The starting design was a minibinder of 67 residues, folded into three helices that all lay against its target, a hydroxyacylglutathione hydrolase from Pseudomonadota.

Target sequence: MNLNSIPAFQDNYIWVLNDETGRCLIVDPGEAAPVLKAITDNRWHPEAILLTHHHNDHVGGVADLCKQFPNLVVYGPQETINKGATKIVADGDKIALLGQQFQVFATPGHTLGHICFYSAPYLFCGDTLFSGGCGRLFEGTAAPDVSIVTEN

Starting binder sequence: MSEREVFEGIKRVITALMAGNFKRKRELEDIYDFLMRLLRASRNETNRELIELLKSTAAEMIMNFNQ

Predicted complex (target, then binder):
């Protein structure tokens, strides 16, 4: 498995995970053009799009990608149903992609319907990838209440 | 602590780290300490993997914290 980052907009990333045969999935493609170029340059065969939430800078490339690759399956939370999602997923769902199991779980915050996709060592949470070694820090929209987080 | 309670704690940490606007380094250190507590309580391999991933993220954020 190889993880690839494609910069998008000012501070966003589009993640591509590919296997050794060039099959890939695309996370939160906010624009199609840089993804299409990367697919061509790397000779990838996209099979899925994963959407964490519905904001346009995360879904803006979905329609054009599906036009070029009409067999793409687009997984997303309910809030993405009008943004190109073809399979709605929710907390606790499991999906098989690239020979691995991905677990979906709800992380409401930036949007009420925000979800993450997890398959070790990758945790896709929108603009943040949590992986063993480095994550890109979010620009937060609100101060977290740490006392509520650590209660128990 | 049950594995369900561990998993709910994991989700709360993810949400807090995604928000990212920590005012004090101690807040991140409290999150790290909480993750250590979750790790001690969990025997589920998936939960333990998630906790280790989040501990690494919190540790990096602590190291890079601007004061």
């Amino acid at each position: 498995m190889n993880l690839n980052s494609i910069p998008a907009f000012q501070d966003n990333y589009i993640w591509v995970l590919n296997d050794e045969t060039g099959r890939c999935l695309i996370v939160d493609p906010g624009e199609a053009a840089p993804v299409l170029k990367a697919i061509t340059d790397n000779r990838w065969h996209p099979e899925a799009i994963l959407l964490t939430h519905h904001h346009n800078d995360h879904v803006g490339g979905v329609a054009d990608l599906c036009k070029q690759f009409p067999n793409l399956v687009v997984y997303g939370p309910q809030e993405t149903i009008n943004k190109g999602a073809t399979k709605i997923v929710a907390d606790g769902d499991k999906i098989a992609l690239l020979g691995q199991q991905f677990q979906v779980f709800a992380t409401p915050g930036h949007t009420l319907g925000h979800i993450c996709f997890y398959s070790a060592p990758y945790l896709f949470c929108g603009d943040t990838l949590f992986s063993g070694g480095c994550g890109r820090l979010f620009e937060g929209t609100a101060a977290p209440d740490v006392s509520i987080v650590t209660e128990n | 602590m049950s594995e369900r309670e561990v998993f709910e704690g994991i989700k709360r940490v993810i949400t807090a780290l995604m928000a990212g606007n920590f005012k004090r380094k101690r807040e991140l250190e409290d999150i790290y300490d909480f993750l250590m507590r979750l790790l001690r309580a969990s025997r589920n391999e998936t939960n333990r993997e998630l906790i280790e991933l989040l501990k690494s993220t919190a540790a990096e954020m602590i190291m890079n914290f601007n004061q």

All structures and outcomes here came from a structural model, so they are plausible predictions that no experiment has checked.

Helix 1 of the binder laid F7, K11 and I14 against the target's F105, and K11 also formed a salt bridge with the target's D91. Helix 2 met the target's C-terminal stretch around V146, V149 and T150. Helix 3 used L50, L53, L54 and T57 to cover a largely hydrophobic patch that included the target's Y118, L123 and F130.

Every mutation was made in the binder. Each trial was compared with the template, meaning the best design up to that point, which at first was the starting design.

## Trial 1: position 27

Changing E to D at position 27 left the binder about as likely to bind, by the model. Both acidic side chains rested against the target's V146, so that contact tolerated the loss of a methylene group. The binder's F34 lost touch with the target's V149 at no evident cost, and the template was kept.

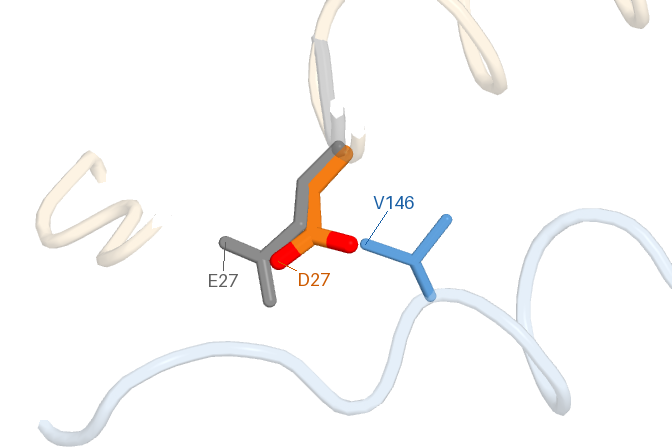
E to D at position 27 beside the target's V146, with the old side chain in gray, the new one in orange and target residues in blue. Dashes in these pictures mark polar contacts in a single prediction; a bond that most other predictions lack is treated as absent in the text.

## Trial 2: positions 7 and 19

Together, F to S at position 7 and A to P at position 19 made predicted binding far less likely. F7 had leaned on the target's F105, and A19 had shared a backbone hydrogen bond with the target's G140. The variant could not be placed reliably. Serine offers little hydrophobic surface and proline can distort a helix, but the trial did not separate these possible causes.

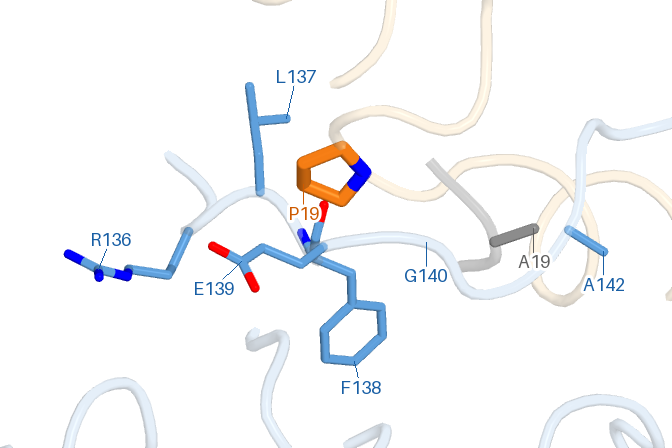
A to P at position 19, overlaid on the template's pose, near the target's R136 to G140 and A142.

## Trial 3: position 11

With K to Y at position 11, the model judged the binder far less likely to bind. Lysine had done two jobs, pairing its charge with the target's D91 and laying its carbon chain against the target's F105. No dependable pose emerged for tyrosine, probably because a bulky, neutral ring could neither form the salt bridge nor bend into the same space.

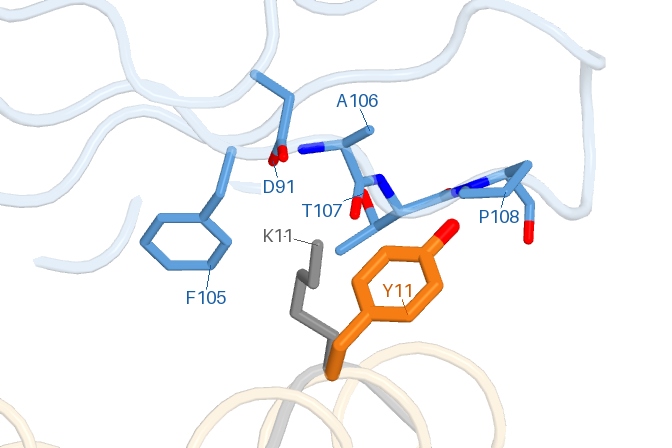
K to Y at position 11, overlaid on the template's pose, with the target's D91 and F105 to P108.

## Trial 4: position 34

The mutation F to E at position 34 lowered the modelled likelihood of binding. The ring had covered the target's V149 and T150, whereas the glutamate variant's placement was uncertain. A carboxylate is costly to bury without a partner, which may explain why it suited this surface poorly.

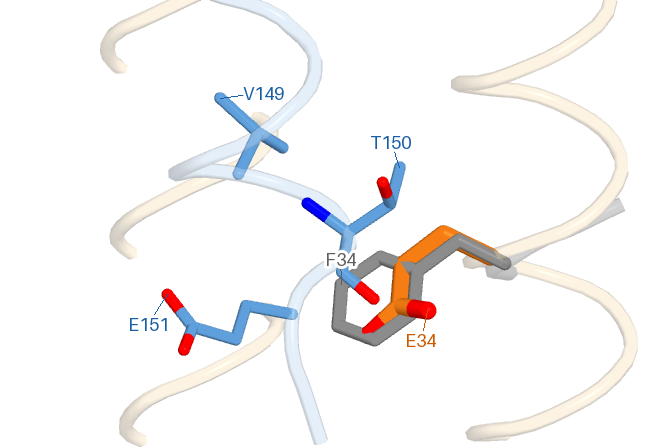
F to E at position 34, superimposed on the template's pose, facing the target's V149, T150 and E151.

## Trial 5: position 18

After M to F at position 18, the design was less likely to bind, according to the model. Methionine had touched the target's H114, C125 and F138. Phenylalanine kept those neighbours and added the target's H110, so the contacts alone did not explain the decline. A rigid ring may have fitted less comfortably than a flexible chain.

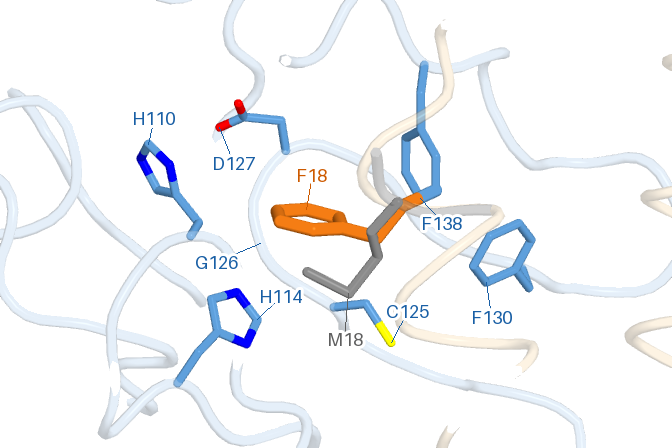
M to F at position 18 among target residues including H110, H114, C125 and F138.

## Trial 6: position 1

The model rated binding less likely for M to S at position 1. The binder's first residue had rested on N152 at the end of the target chain, and with serine the complex had no well-defined arrangement. Losing that contact may have mattered, although a meeting of two chain ends was thin evidence for a cause.

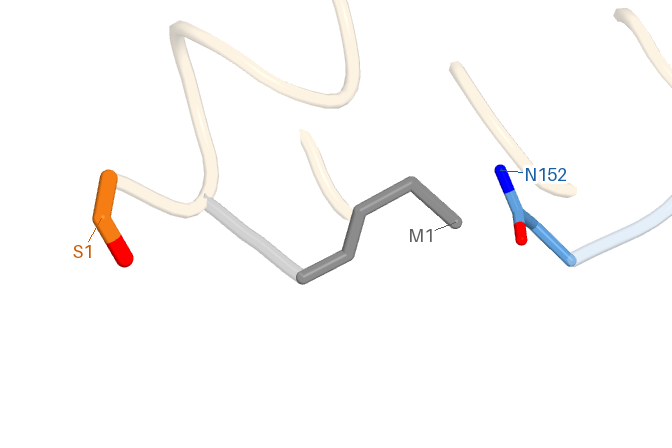
M to S at position 1, overlaid on the template's pose, next to the target's N152.

## Trial 7: position 60

Mutating E to Q at position 60 made no real difference to the predicted chance of binding. Glutamate had only grazed the target's G133 and G135, and glutamine made no consistent contact, suggesting that the charge contributed little. Elsewhere, binder N21 reached target G140, while binder M18 lost target F138. The mutation was not kept.

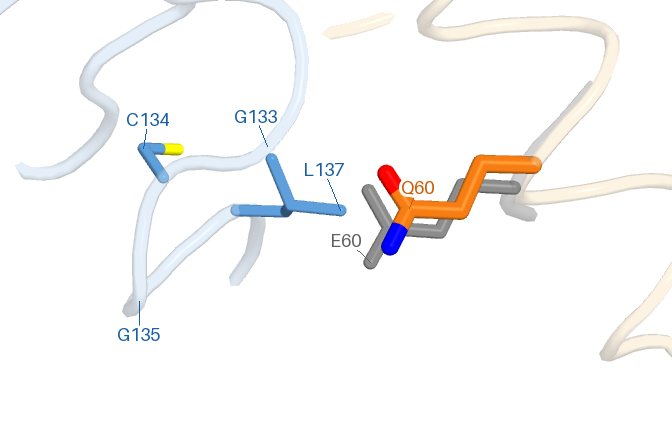
E to Q at position 60 near the target's G133, C134, G135 and L137.

## Trial 8: position 15

A binder with T to S at position 15 was, by the model, about as likely to bind as the template. Threonine had brushed the target's T107, P108 and G109, and serine formed a hydrogen bond to the backbone of that proline. Binder M18 again lost target F138. A new hydrogen bond often just replaces one to water, which could explain the lack of gain.

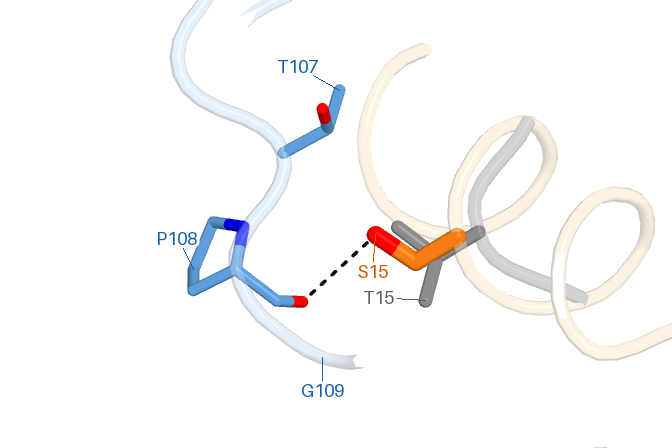
T to S at position 15 alongside the target's T107, P108 and G109.

## Trial 9: positions 7 and 53

Combining F to L at position 7 with L to K at position 53 left the design less likely to bind in the model. F7 had contacted the target's F105, and L53 had sat against the target's L123, F130 and S131. The variant's contacts could not be read with confidence. A charge on that hydrophobic patch was a plausible cause, but neither mutation was tested alone.

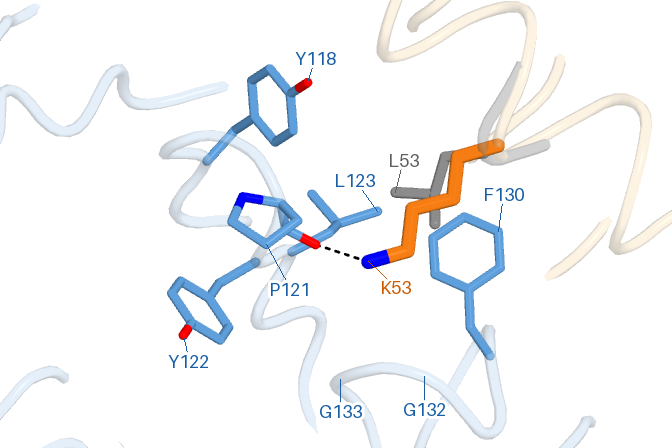
L to K at position 53 with target residues including Y118, L123 and F130.

## Trial 10: positions 12 and 19

Predicted binding became less likely with R to H at position 12 and A to T at position 19. R12 had lain on the target's V149 and hydrogen bonded to the target backbone at V149 and E151, while A19 had bonded to target G140. The model found no convincing placement for the variant. Histidine may have lacked arginine's reach, or the branched threonine may have crowded the target loop.

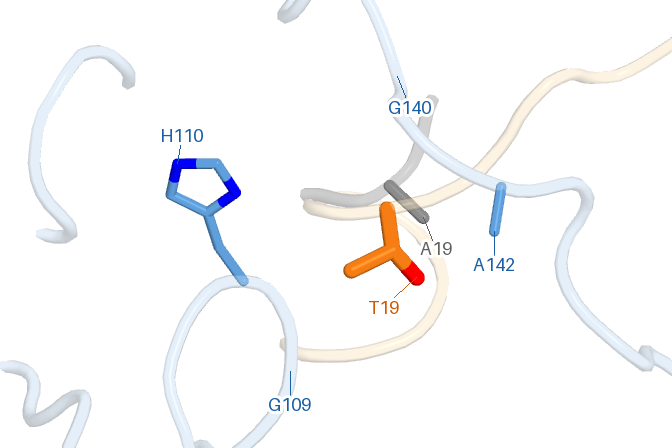
A to T at position 19, superimposed on the template's pose, near the target's G109, H110, G140 and A142.

## Trial 11: positions 18 and 37

The pair M to L at position 18 and R to H at position 37 reduced the computed likelihood of binding. M18 had nestled among the target's H114, C125 and F138, and R37 had hydrogen bonded to the target backbone at T150 and N152. The new pose was too uncertain to interpret. Both replacements were shorter, so either might have fallen short of its partners.

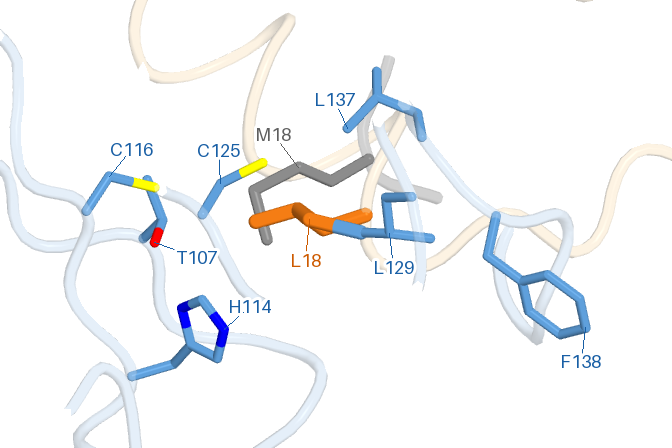
M to L at position 18 amid target residues including H114, C125 and F138.

## Trial 12: position 60

For E to M at position 60, the modelled chance of binding stayed about level. Where glutamate had skimmed the target's G133 and G135, methionine reached the target's L137. This hydrophobic contact apparently added little, and the starting design remained the template.

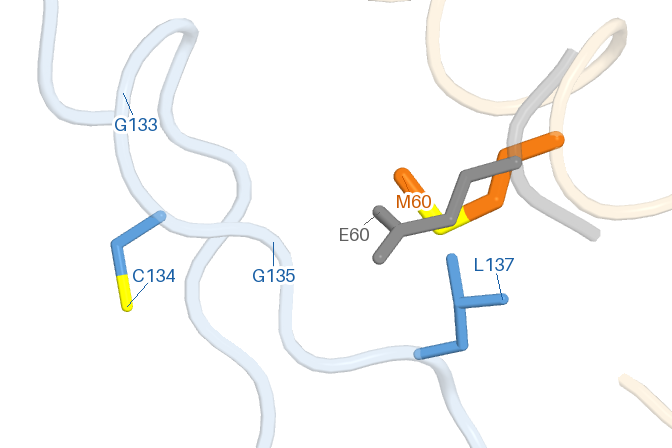
E to M at position 60 beside the target's G133 to G135 and L137.

## Trial 13: positions 15 and 49

Introducing T to I at position 15 and E to S at position 49 made the binder more likely to bind, by the model. Isoleucine settled against the target's T107 and P108, which threonine had scarcely reached. E49 had hydrogen bonded to the target's Y118, and S49 did so through both its side chain and its backbone.

The surrounding contacts shifted too. Binder I10 met target F105, and binder F7 and E8 approached target D91, the latter bringing like charges together. Binder M18 lost target F138, and binder L53 lost target L123. Fuller packing at position 15 or a closer fit at position 49 could have produced the gain, so neither earned sole credit. Both mutations were carried forward in the new template.

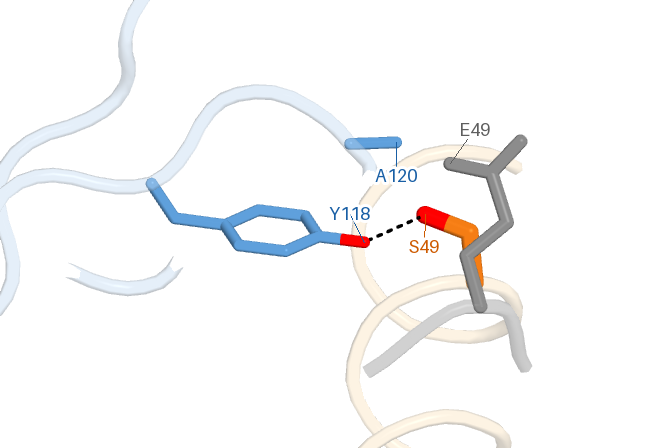
E to S at position 49 with the target's Y118 and A120.

## Trial 14: position 49

On this template, S to Y at position 49 made binding far less likely in the model. Serine's hydrogen bonds to the target's Y118 gave way to a complex with no reliable arrangement. Since both glutamate and serine had been accommodated, the likeliest problem was the bulk of a rigid ring so close to the target.

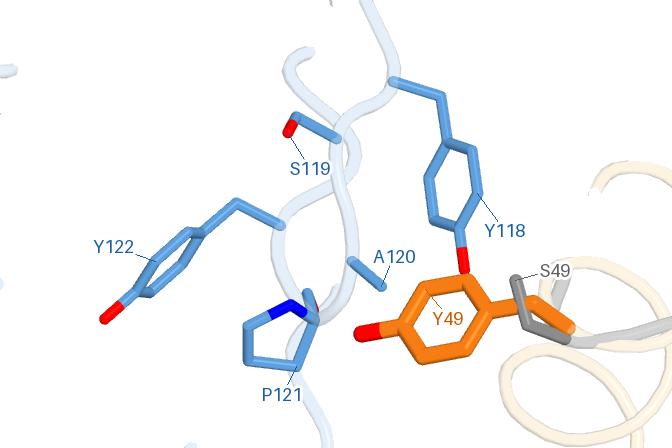
S to Y at position 49, overlaid on the template's pose, against the target's Y118 to Y122.

## Trial 15: position 15

The variant with I to Y at position 15 was predicted to be less likely to bind. Tyrosine exchanged isoleucine's target partners, T107 and P108, for G109 and P144. Binder R12 gained hydrogen bonds to the target backbone and binder A16 met target P144, but binder F7 and I10 lost target D91 and F105, respectively. The large ring may have displaced helix 1 at a site that had accepted threonine, serine and isoleucine. I15 was retained.

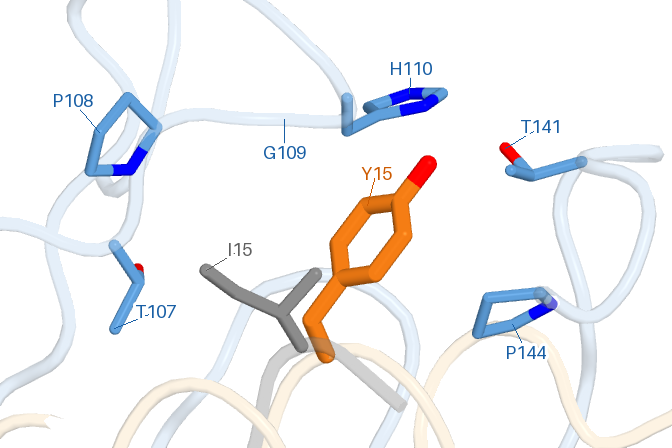
I to Y at position 15 with target residues including T107, P108, G109 and P144.

## Trial 16: positions 10 and 50

The modelled likelihood of binding fell sharply with I to M at position 10 and L to V at position 50. I10 had touched the target's F105, while L50 had spanned the target's F105, Y118 and L123 and bonded to that tyrosine through its own backbone. No trustworthy pose remained. Valine may have left a gap in this hydrophobic cluster, though methionine could also have disturbed it.

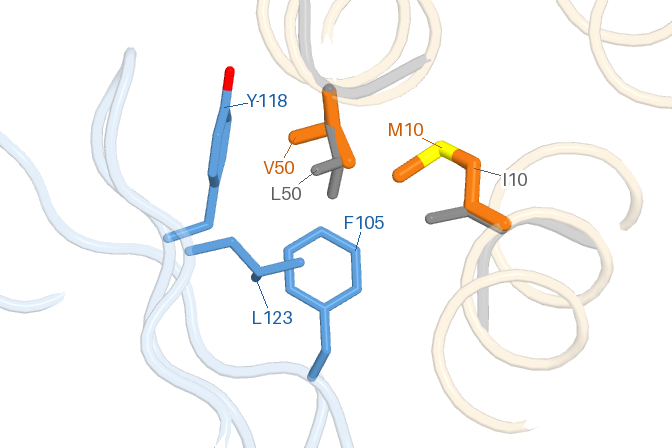
L to V at position 50 and I to M at position 10, superimposed on the template's pose, with the target's F105, Y118 and L123.

## Trial 17: position 7

By the model, F to V at position 7 made the design far more likely to bind. Phenylalanine had pressed on both D91 and F105 of the target, whereas valine touched only F105. Binder F22 also lost target P144, and binder T46 lost target Q103.

Because this mutation came alone, the gain belonged to it. Valine may have preserved useful hydrophobic packing while relieving crowding at the aspartate that paired with binder K11. Serine and leucine had been tried here only alongside other mutations, so they did not contradict that reading. This variant became the template.

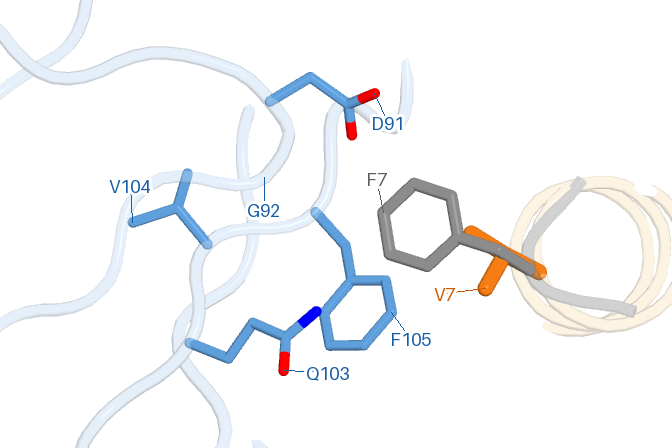
F to V at position 7 near the target's D91, G92 and Q103 to F105.

## Trial 18: position 31

Changing I to L at position 31 left predicted binding about equally likely. Isoleucine had lightly brushed the target's V146 and T150, and leucine had no lasting target contact. Binder E27 and F34 lost target V146 and T150, respectively, suggesting some tolerance along helix 2. The template was unchanged.

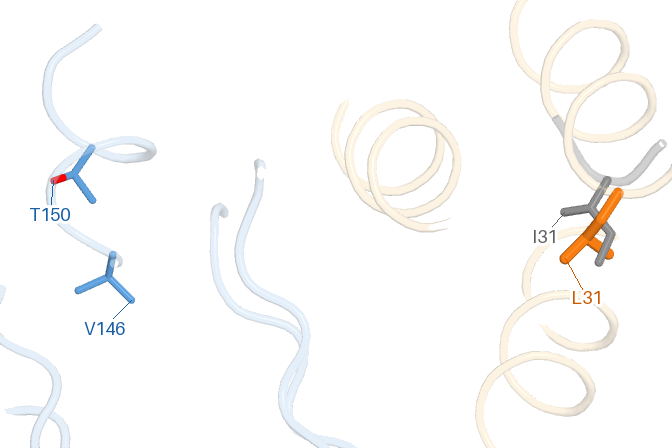
I to L at position 31 beside the target's V146 and T150.

## The final design and what the target wants

The best design overall came from trial 17 and was far more likely to bind than the start, by the model. It carried F to V at position 7, T to I at position 15 and E to S at position 49.

Final binder sequence: MSEREVVEGIKRVIIALMAGNFKRKRELEDIYDFLMRLLRASRNETNRSLIELLKSTAAEMIMNFNQ

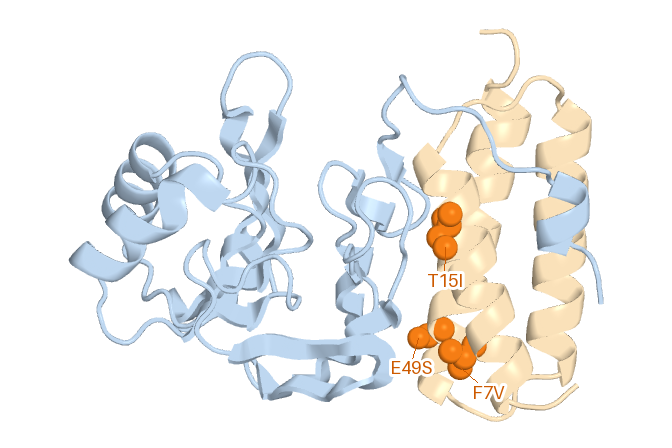
The whole final complex, with the target in pale blue, the binder in pale orange and the side chains that differ from the start as orange spheres.

The predictions favored a largely aliphatic binder face over the target's F105, Y118, L123 and F130, supplied by the binder's V7, I10, I14, L50 and L53. Single mutations gave the clearest preferences: a compact valine at position 7, a lysine at 11 to pair with target D91, a flexible methionine at 18 and a hydrophobic ring at 34. Methionine was also preferred to serine at position 1, though it lay outside the final interface. Paired mutations gave less direct support to isoleucine at 15, a small hydrogen-bonding serine at 49, alanine at 19 and long arginines at 12 and 37.

The predictions disfavored aromatic rings at binder positions 7, 11, 15, 18 and 49, an acid at 34, and possibly proline at 19, a shorter side chain at 50 or a charge at 53. The mutations tried at 27, 31 and 60 mattered little. Overall, the model appeared to favor side chains that matched the available space and chemistry over those that merely touched more of the target.